How can a small helical protein grip a surface of strands and loops that mixes charged side chains, exposed backbone and aromatic rings? Polar groups need partners to replace the water they lose, while rings need nonpolar cover. The target posing this problem is a ChrR-like cupin domain-containing protein from Campylobacterales, and the binder has 82 residues. Every structure and every change in binding described here is computed, and none has been checked by measurement.

Target sequence: MNSDYEKRALINTDKLIWEKSKYENVFKKILAIKDNQETALIKLDNSSVLNKNSLINSVEIFVLEGIYVNEYGEFEKGTYLKLSKEDEAQVSSKNTCVIFRKTNHFSNNEQVIINTQKTNWLEGQGNLEVMPLSDQTALVKWPENERFLAHKHWGGEEIFVLSGTFMDEYGAYVKNTWLRSPHLSEHFPFVKEETIIFVKTGHI

Starting binder: MRSPYADLPPTAEGIAEVFDAIMDRVEAGATVEDVREDKAVLRDLLRRAPSVDIQQALFQSGLNPGASPAYIEEVIDRMARR

Folding the sequences together gives this model.
């Protein structure tokens, strides 16, 4: 699914149906599968446990809703995690947790845990603000009416729209839209309202 | 042979110029050896430049502004193998 890195991929995840996983009370919206790599939204309902899986050697997680729980602690909405091992997740019977998760996309032992709600934004190009999370990932804040100059994407670009609406000459991408652009693709992005995106680069 | 970029200043503009030049050559078929001297210039600029300049150059070139110098060289090497 969406395994051809030479093709543009686009999914409004709010139009997907939650599919049952092999774990009780754990649901998925799968966005891409390539080799042993998966990109998906994961919903952890009450009493769910996502057990350690020996086929998963690394994870990147962004907490979209609720509280994500693993062996390192409890992580509120807006927390980014980069872990070299799969973790167990536990969700209480009173809470639903939704995460954006990428598995097996890196092989080093780097560990990153950043609460983006408590992290300062840095100045980016023009009026953009950036929050670096790892070598390949950042949040980017687009102020109202901002436009970006076209440029190449060395190693591609993968975007998840966290708030607002991200636009280019091909369309408009509302909150919870996932898009992936090929190596060296170009576009002319802009926004009409303040917009925040999760961006991963250099992996395509 | 001495890189034509050897005298570039450690600024966002200098970094972006040599990085984009390396990547253009690699996309056109240059090997890692072909760009060795230009990579050495880039490495030196990244060592000397203020972090804000590095972030701006990376953002301009379509890379994550938090990417480490080691990762930047890894991107070059990976593209040269494609």
């Amino acid at each position: 699914m969406n395994s051809d890195y030479e093709k543009r991929a686009l999914i409004n995840t709010d139009k997907l149906i939650w599919e049952k996983s092999k774990y009780e009370n754990v649901f998925k919206k799968i966005l891409a599968i390539k080799d042993n790599q998966e990109t998906a939204l994961i919903k952890l309902d009450n009493s769910s446990v996502l057990n350690k899986n020996s086929l998963i050697n690394s994870v990147e997680i962004f907490v979209l809703e609720g509280i994500y729980v693993n062996e390192y602690g409890e992580f509120e909405k807006g927390t980014y995690l980069k872990l070299s091992k799969e973790d167990e997740a536990q969700v209480s019977s009173k809470n639903t947790c939704v995460i954006f998760r990428k598995t097996n996309h890196f092989s080093n032992n780097e560990q990153v845990i950043i609460n983006t709600q408590k992290t300062n934004w840095l100045e980016g190009q023009g009026n953009l603000e950036v929050m670096p999370l790892s070598d390949q990932t950042a949040l980017v804040k687009w102020p109202e009416n901002e436009r970006f100059l076209a440029h190449k994407h060395w190693g591609g670009e993968e975007i998840f729209v966290l708030s607002g609406t991200f636009m280019d000459e091909y369309g408009a991408y509302v909150k919870n839209t996932w898009l992936r652009s090929p190596h060296l693709s170009e576009h002319f992005p802009f926004v009409k309202e303040e917009t925040i995106i999760f961006v991963k680069t250099g992996h395509i | 042979m001495r890189s034509p970029y050897a005298d570039l200043p450690p600024t966002a503009e200098g970094i972006a110029e040599v990085f984009d030049a390396i990547m253009d050559r690699v996309e056109a078929g240059a090997t890692v050896e072909d760009v060795r001297e230009d990579k050495a210039v880039l490495r030196d600029l990244l060592r000397r430049a203020p972090s804000v300049d590095i972030q701006q150059a990376l953002f301009q070139s379509g890379l994550n502004p938090g990417a480490s110098p080691a990762y930047i060289e890894e991107v070059i090497d990976r593209m040269a193998r494609r």

Edited residues always belong to the binder, and their contact partners to the target. Each variant is compared with the working design, the best so far.

## Positions 4 and 56

Neither Pro4, in an early loop, nor Gln56, in the third helix, steadily touches the target. What follows from Pro4 to Arg and Gln56 to Arg?

Predicted affinity rises, and this becomes the working design. Arg4 makes no steady contact and Arg56 only grazes Gln125. Added positive charge near the target's Glu123 may help, but the contacts explain little.

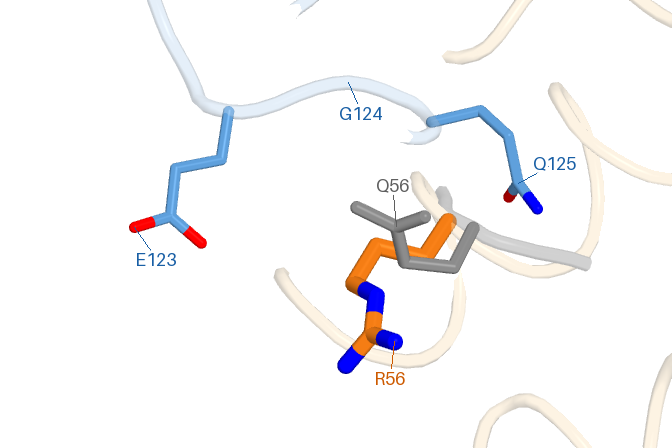
Gln56 to Arg beside target Glu123, Gly124 and Gln125, with the old side chain gray, the new one orange and target residues blue. Here and below, any dashes link polar atoms that lie close in one sampled model; the text counts only contacts that most of the models share.

## Positions 60 and 62

In the loop after the third helix, Gln60 brushes Gln125 and His151, while Gly62 lightly touches His151 through Trp154 and Thr201. How do Gln60 to Leu and Gly62 to Trp fare?

The variant underperforms badly in silico and cannot be placed reliably on the target. Tryptophan may overfill the space around glycine, though leucine could share the blame.

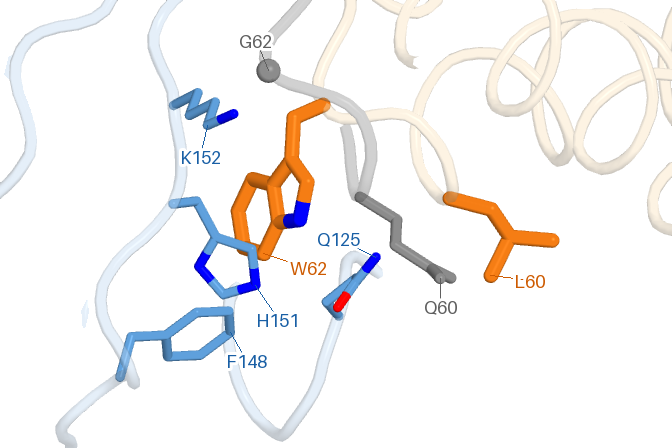
Gly62 to Trp and Gln60 to Leu near target Gln125, Phe148, His151 and Lys152.

## Positions 62 and 82

The terminal Arg82 rests on His183 and hydrogen-bonds to it and to the Ile204 backbone. What about Arg82 to Ser, with Gly62 to Val beside the target's His151 loop?

This is expected to be a much weaker binder, with no dependable pose. Serine lacks arginine's reach, and valine could crowd the loop or restrict its backbone.

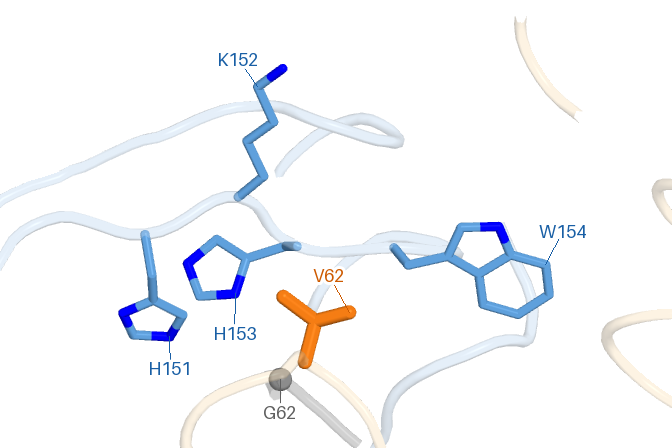
Gly62 to Val beside target His151, Lys152, His153 and Trp154.

## Positions 58 and 60

Loop residue Leu58 has no steady partner, and Gln60 only skims Gln125 and His151. What do Leu58 to Pro and Gln60 to Arg do?

Predicted affinity rises sharply, and both edits are kept. Pro58 lies against Gln125, and the Arg60 backbone hydrogen-bonds to that of Lys152. The binder's Gln55 now bonds to the Glu123 backbone and Arg56 forms a salt bridge with Glu123, although Asp24 loses its bridge to Lys152. Proline may stiffen the loop in a useful shape, but neither edit is tested alone.

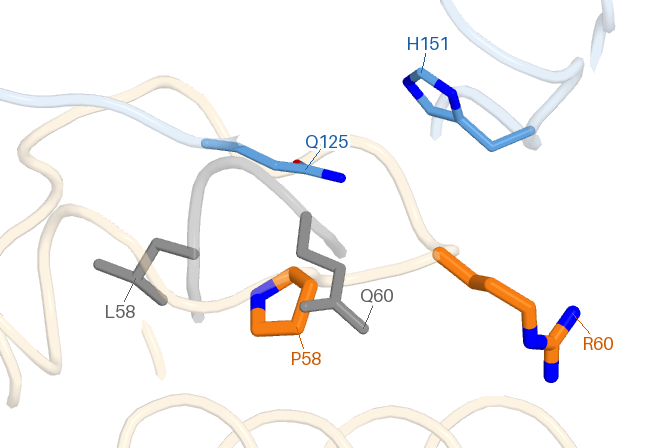
Gln60 to Arg and Leu58 to Pro near target Gln125 and His151, with the old binder laid onto the new pose.

## Positions 59 and 79

Loop residue Phe59 now just grazes Gln125, and Met79, in the fourth helix, leans on Trp154. How do Phe59 to Tyr and Met79 to Leu compare?

The variant is inferior by the score and is dropped. Tyr59 brushes Gln125 and His151, and Leu79 contacts Trp154 and His183. These contacts do not explain the decline.

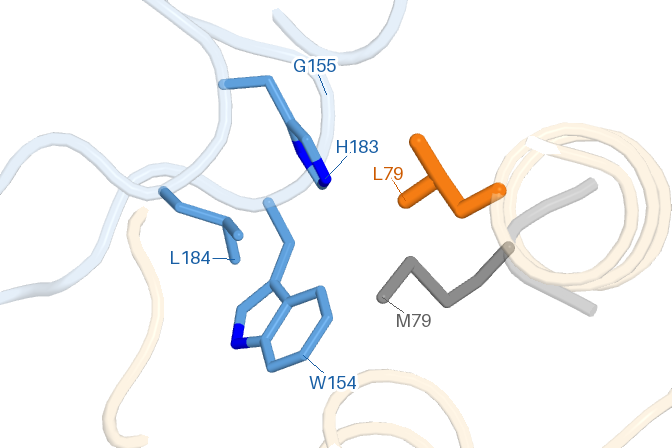
Met79 to Leu among target Trp154, Gly155, His183 and Leu184.

## Positions 27 and 56

Glu27, in the first helix, lies against Trp154 and forms a salt bridge with Lys152. Arg56 contacts Gly124 and pairs with Glu123. What is the effect of Glu27 to Asp and Arg56 to Phe?

The edits are predicted to destabilize the complex severely, leaving its pose uncertain. Aspartate keeps the charge but may fall short of Lys152, and phenylalanine cannot form a salt bridge.

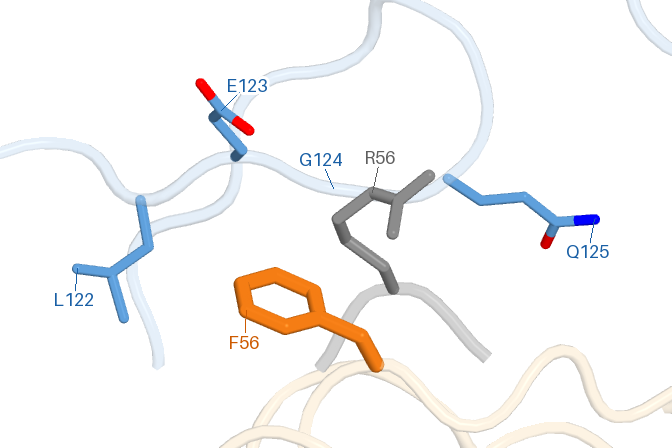
Arg56 to Phe beside target Leu122, Glu123, Gly124 and Gln125.

## Position 27

Glu27 offers both a charge to Lys152 and a surface to Trp154. What happens with Glu27 to Leu alone?

Predicted affinity falls steeply, and no reliable pose emerges. Leucine could cover a ring but cannot pair with lysine, so the charge probably matters.

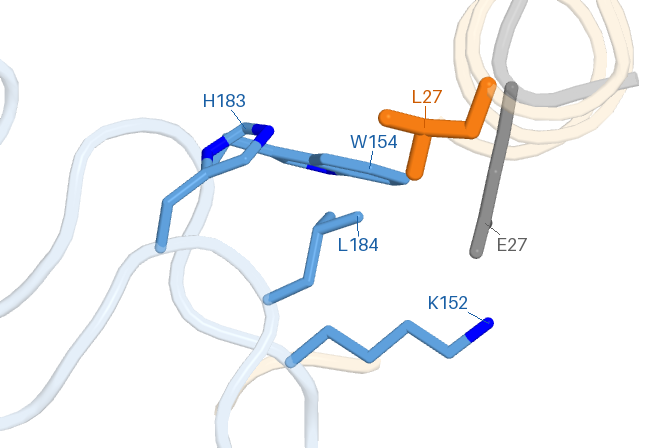
Glu27 to Leu near target Lys152, Trp154, His183 and Leu184, with the variant laid onto the earlier design's pose.

## Positions 60 and 71

Arg60 bonds to Lys152 backbone to backbone, and Tyr71, in the fourth helix, covers Asp135 and Gln136. Where do Arg60 to Thr and Tyr71 to Asn lead?

The variant is far inferior by the score, and its placement is unclear. Asparagine offers much less surface than tyrosine, and branched threonine might reshape the loop.

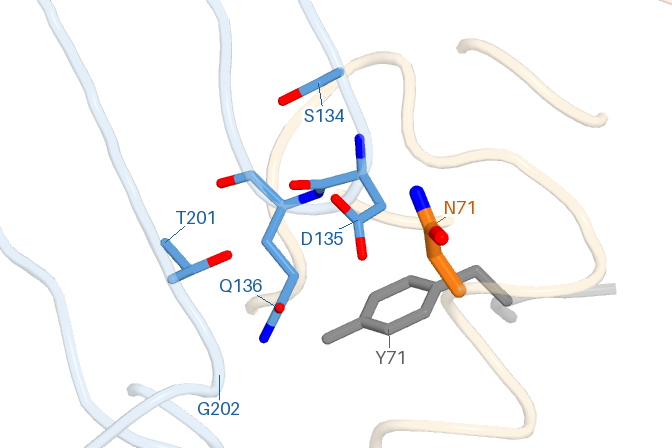
Tyr71 to Asn near target Ser134, Asp135, Gln136, Thr201 and Gly202.

## Positions 55 and 64

Gln55, in the third helix, touches Leu122 and bonds to the Glu123 backbone. Loop residue Asn64 rests on Gln136 and bonds to the Thr137 backbone. How do Gln55 to Lys and Asn64 to Pro perform?

A much weaker binder is expected. Lys55 merely brushes Leu122, Pro64 keeps only the Gln136 contact, and Arg60 loses its bond to Lys152. Both lost amides bonded to target backbone, which plausibly accounts for the cost.

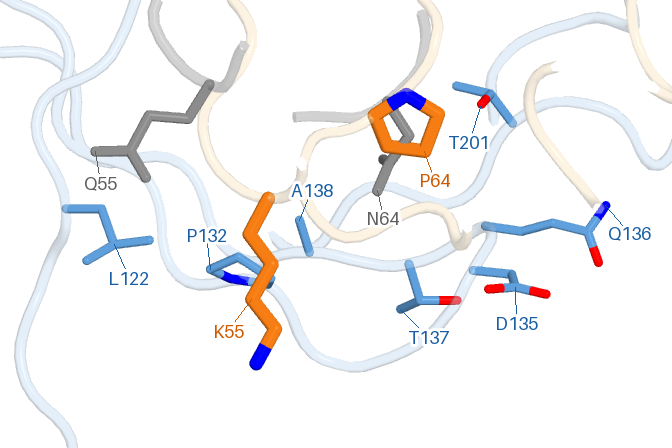
Asn64 to Pro and Gln55 to Lys with target Leu122, Asp135, Gln136 and Thr137.

## Positions 56 and 61

Arg56 pairs with Glu123, while loop residue Ser61 touches and hydrogen-bonds to Trp154. What comes of Arg56 to Thr and Ser61 to Phe?

The variant underperforms in silico. Thr56 hardly reaches Glu123, and Phe61 bonds to Trp154 through its backbone. The binder's Phe19 and Phe59 gain packing, which apparently cannot offset the lost salt bridge and the lost hydrogen bonds from Gln55 and Arg60.

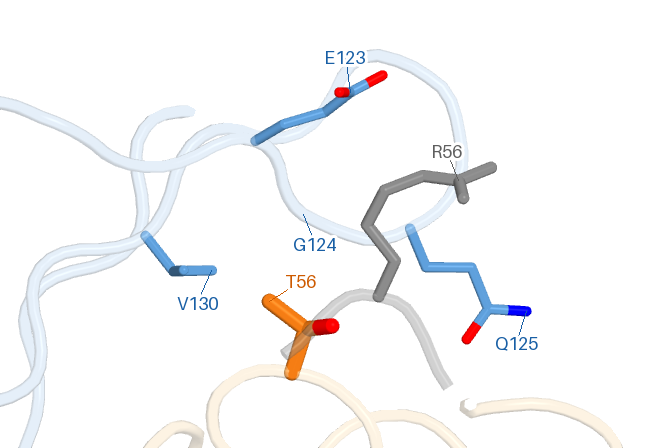
Arg56 to Thr near target Glu123, Gly124, Gln125 and Val130.

## Position 71

The Tyr71 ring spans Asp135 and Gln136. How does Tyr71 to Thr alone affect the complex?

It is predicted to destabilize it greatly. Thr71 touches only Asp135, the binder's Ser68 loses its bonds to that aspartate, and its Glu74 comes close to the same negative charge. The ring probably keeps this patch aligned.

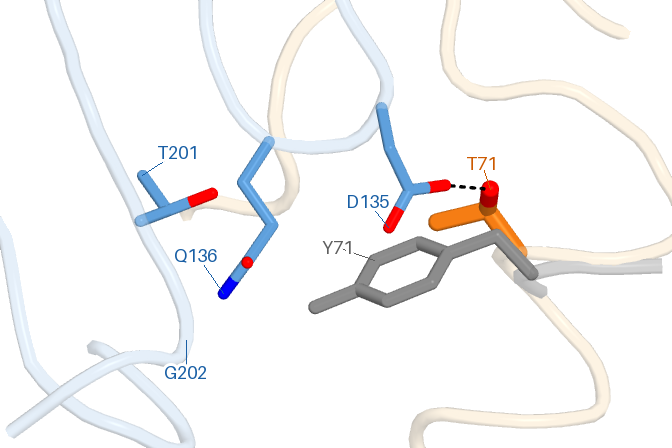
Tyr71 to Thr near target Asp135, Gln136, Thr201 and Gly202.

## Positions 59 and 68

Phe59 skims Gln125, and loop residue Ser68 hydrogen-bonds to Asp135 through both backbone and side chain. What of Phe59 to Ser and Ser68 to Asn?

Predicted affinity falls a long way, with no trustworthy pose. Asparagine may not reproduce serine's short-range bonding, or the loop may need its phenylalanine for support.

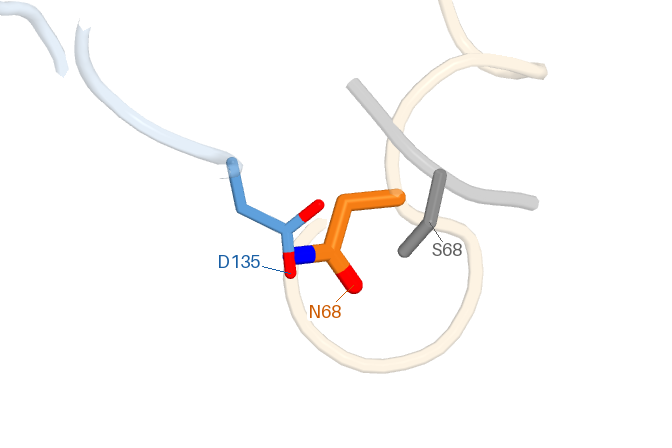
Ser68 to Asn beside target Asp135, with the variant laid onto the earlier design's pose.

## Positions 68 and 79

Ser68 holds Asp135, and Met79 rests on Trp154. What results from Ser68 to Phe with Met79 to Leu?

The variant does far worse in silico and finds no convincing pose. Leu79 appeared earlier with a smaller penalty, so suspicion falls on Phe68, whose bulky ring has no hydrogen bond to offer Asp135.

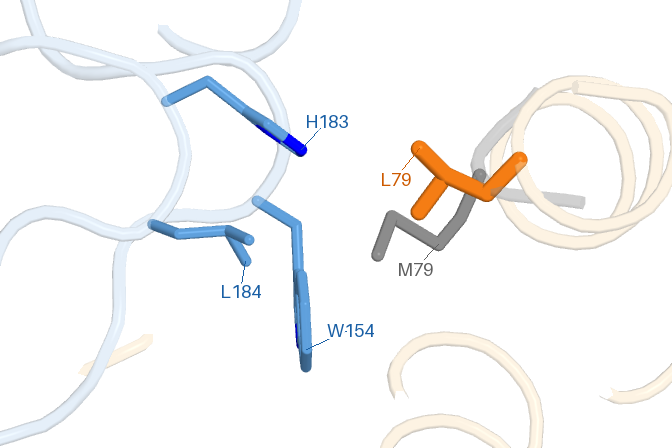
Met79 to Leu near target Trp154, His183 and Leu184, with the variant laid onto the earlier design's pose.

## Positions 68 and 82

Ser68 bonds to Asp135, and Arg82 to His183 and Ile204. How do Ser68 to Lys and Arg82 to Val fare?

The result is expected to be a far weaker binder. Lys68 forms a salt bridge with Asp135, but Val82 has no steady contact and Asn64 loses its bond to Thr137. The new charge pair seemingly cannot repay those losses.

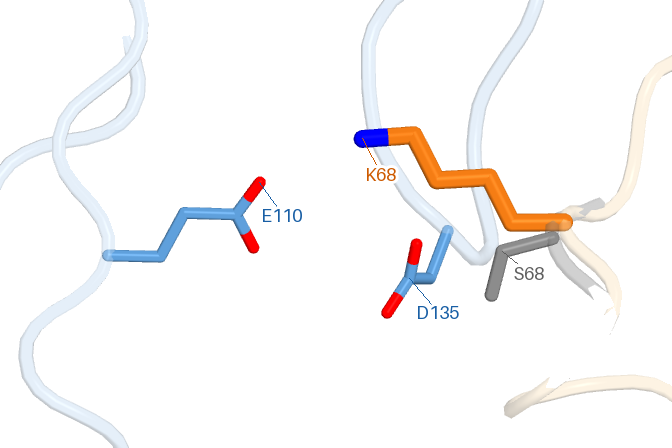
Ser68 to Lys with target Glu110 and Asp135.

## Position 75

Val75, in the fourth helix, has no lasting contact with the target. What does Val75 to Phe do?

The edit is predicted to stabilize the complex and is kept. Phe75 packs against Trp154, while the binder's Met79 gains contact with Gly155 and its Arg78 bonds to the Gly202 backbone. The larger ring probably fills space that valine leaves open.

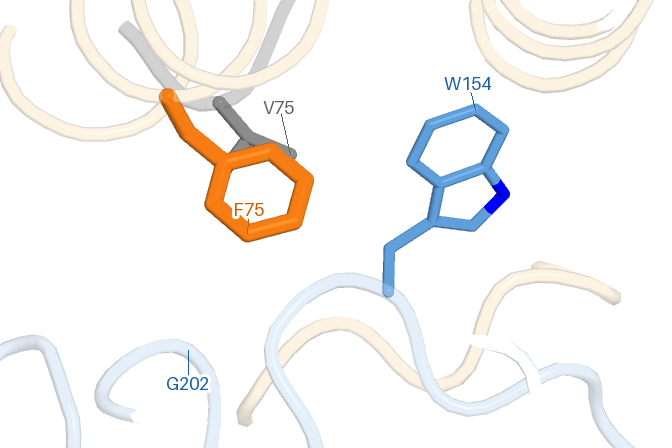
Val75 to Phe near target Trp154 and Gly202.

## What the target asks of a binder

That variant is the best overall, with a confidently modelled interface and much higher predicted affinity than the start. It carries Pro4 to Arg, Gln56 to Arg, Leu58 to Pro, Gln60 to Arg and Val75 to Phe.

Final binder: MRSRYADLPPTAEGIAEVFDAIMDRVEAGATVEDVREDKAVLRDLLRRAPSVDIQRAPFRSGLNPGASPAYIEEFIDRMARR

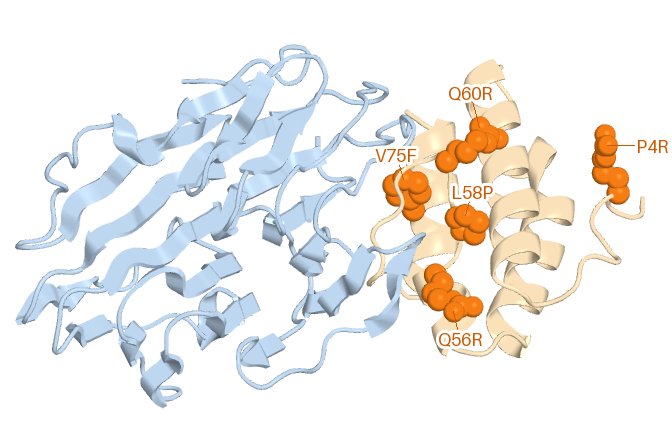
The final complex, with the target pale blue, the binder pale orange and side chains that differ from the start as orange spheres.

The predictions favor nonpolar cover for the target's Trp154, supplied by the binder's Met23, Val26, Phe75 and Met79. They favor long, charged side chains nearby: Glu27 for Lys152, Arg56 for Glu123, and Arg82 for His183 and the Ile204 backbone. The target's Asp135 to Thr137 stretch suits a broad ring at binder position 71, a small hydroxyl at 68 and an amide at 64. The binder's Gln55 and the loop carrying Pro58 and Arg60 supply further bonds to target backbone.

The predictions argue against bulk at 62, replacing Ser68, shrinking Tyr71 and removing the charges at 27, 56 or 82. The evidence is firmest for Glu27, Tyr71 and Phe75, the positions edited alone; the rest is inferred from paired edits and modelled contacts.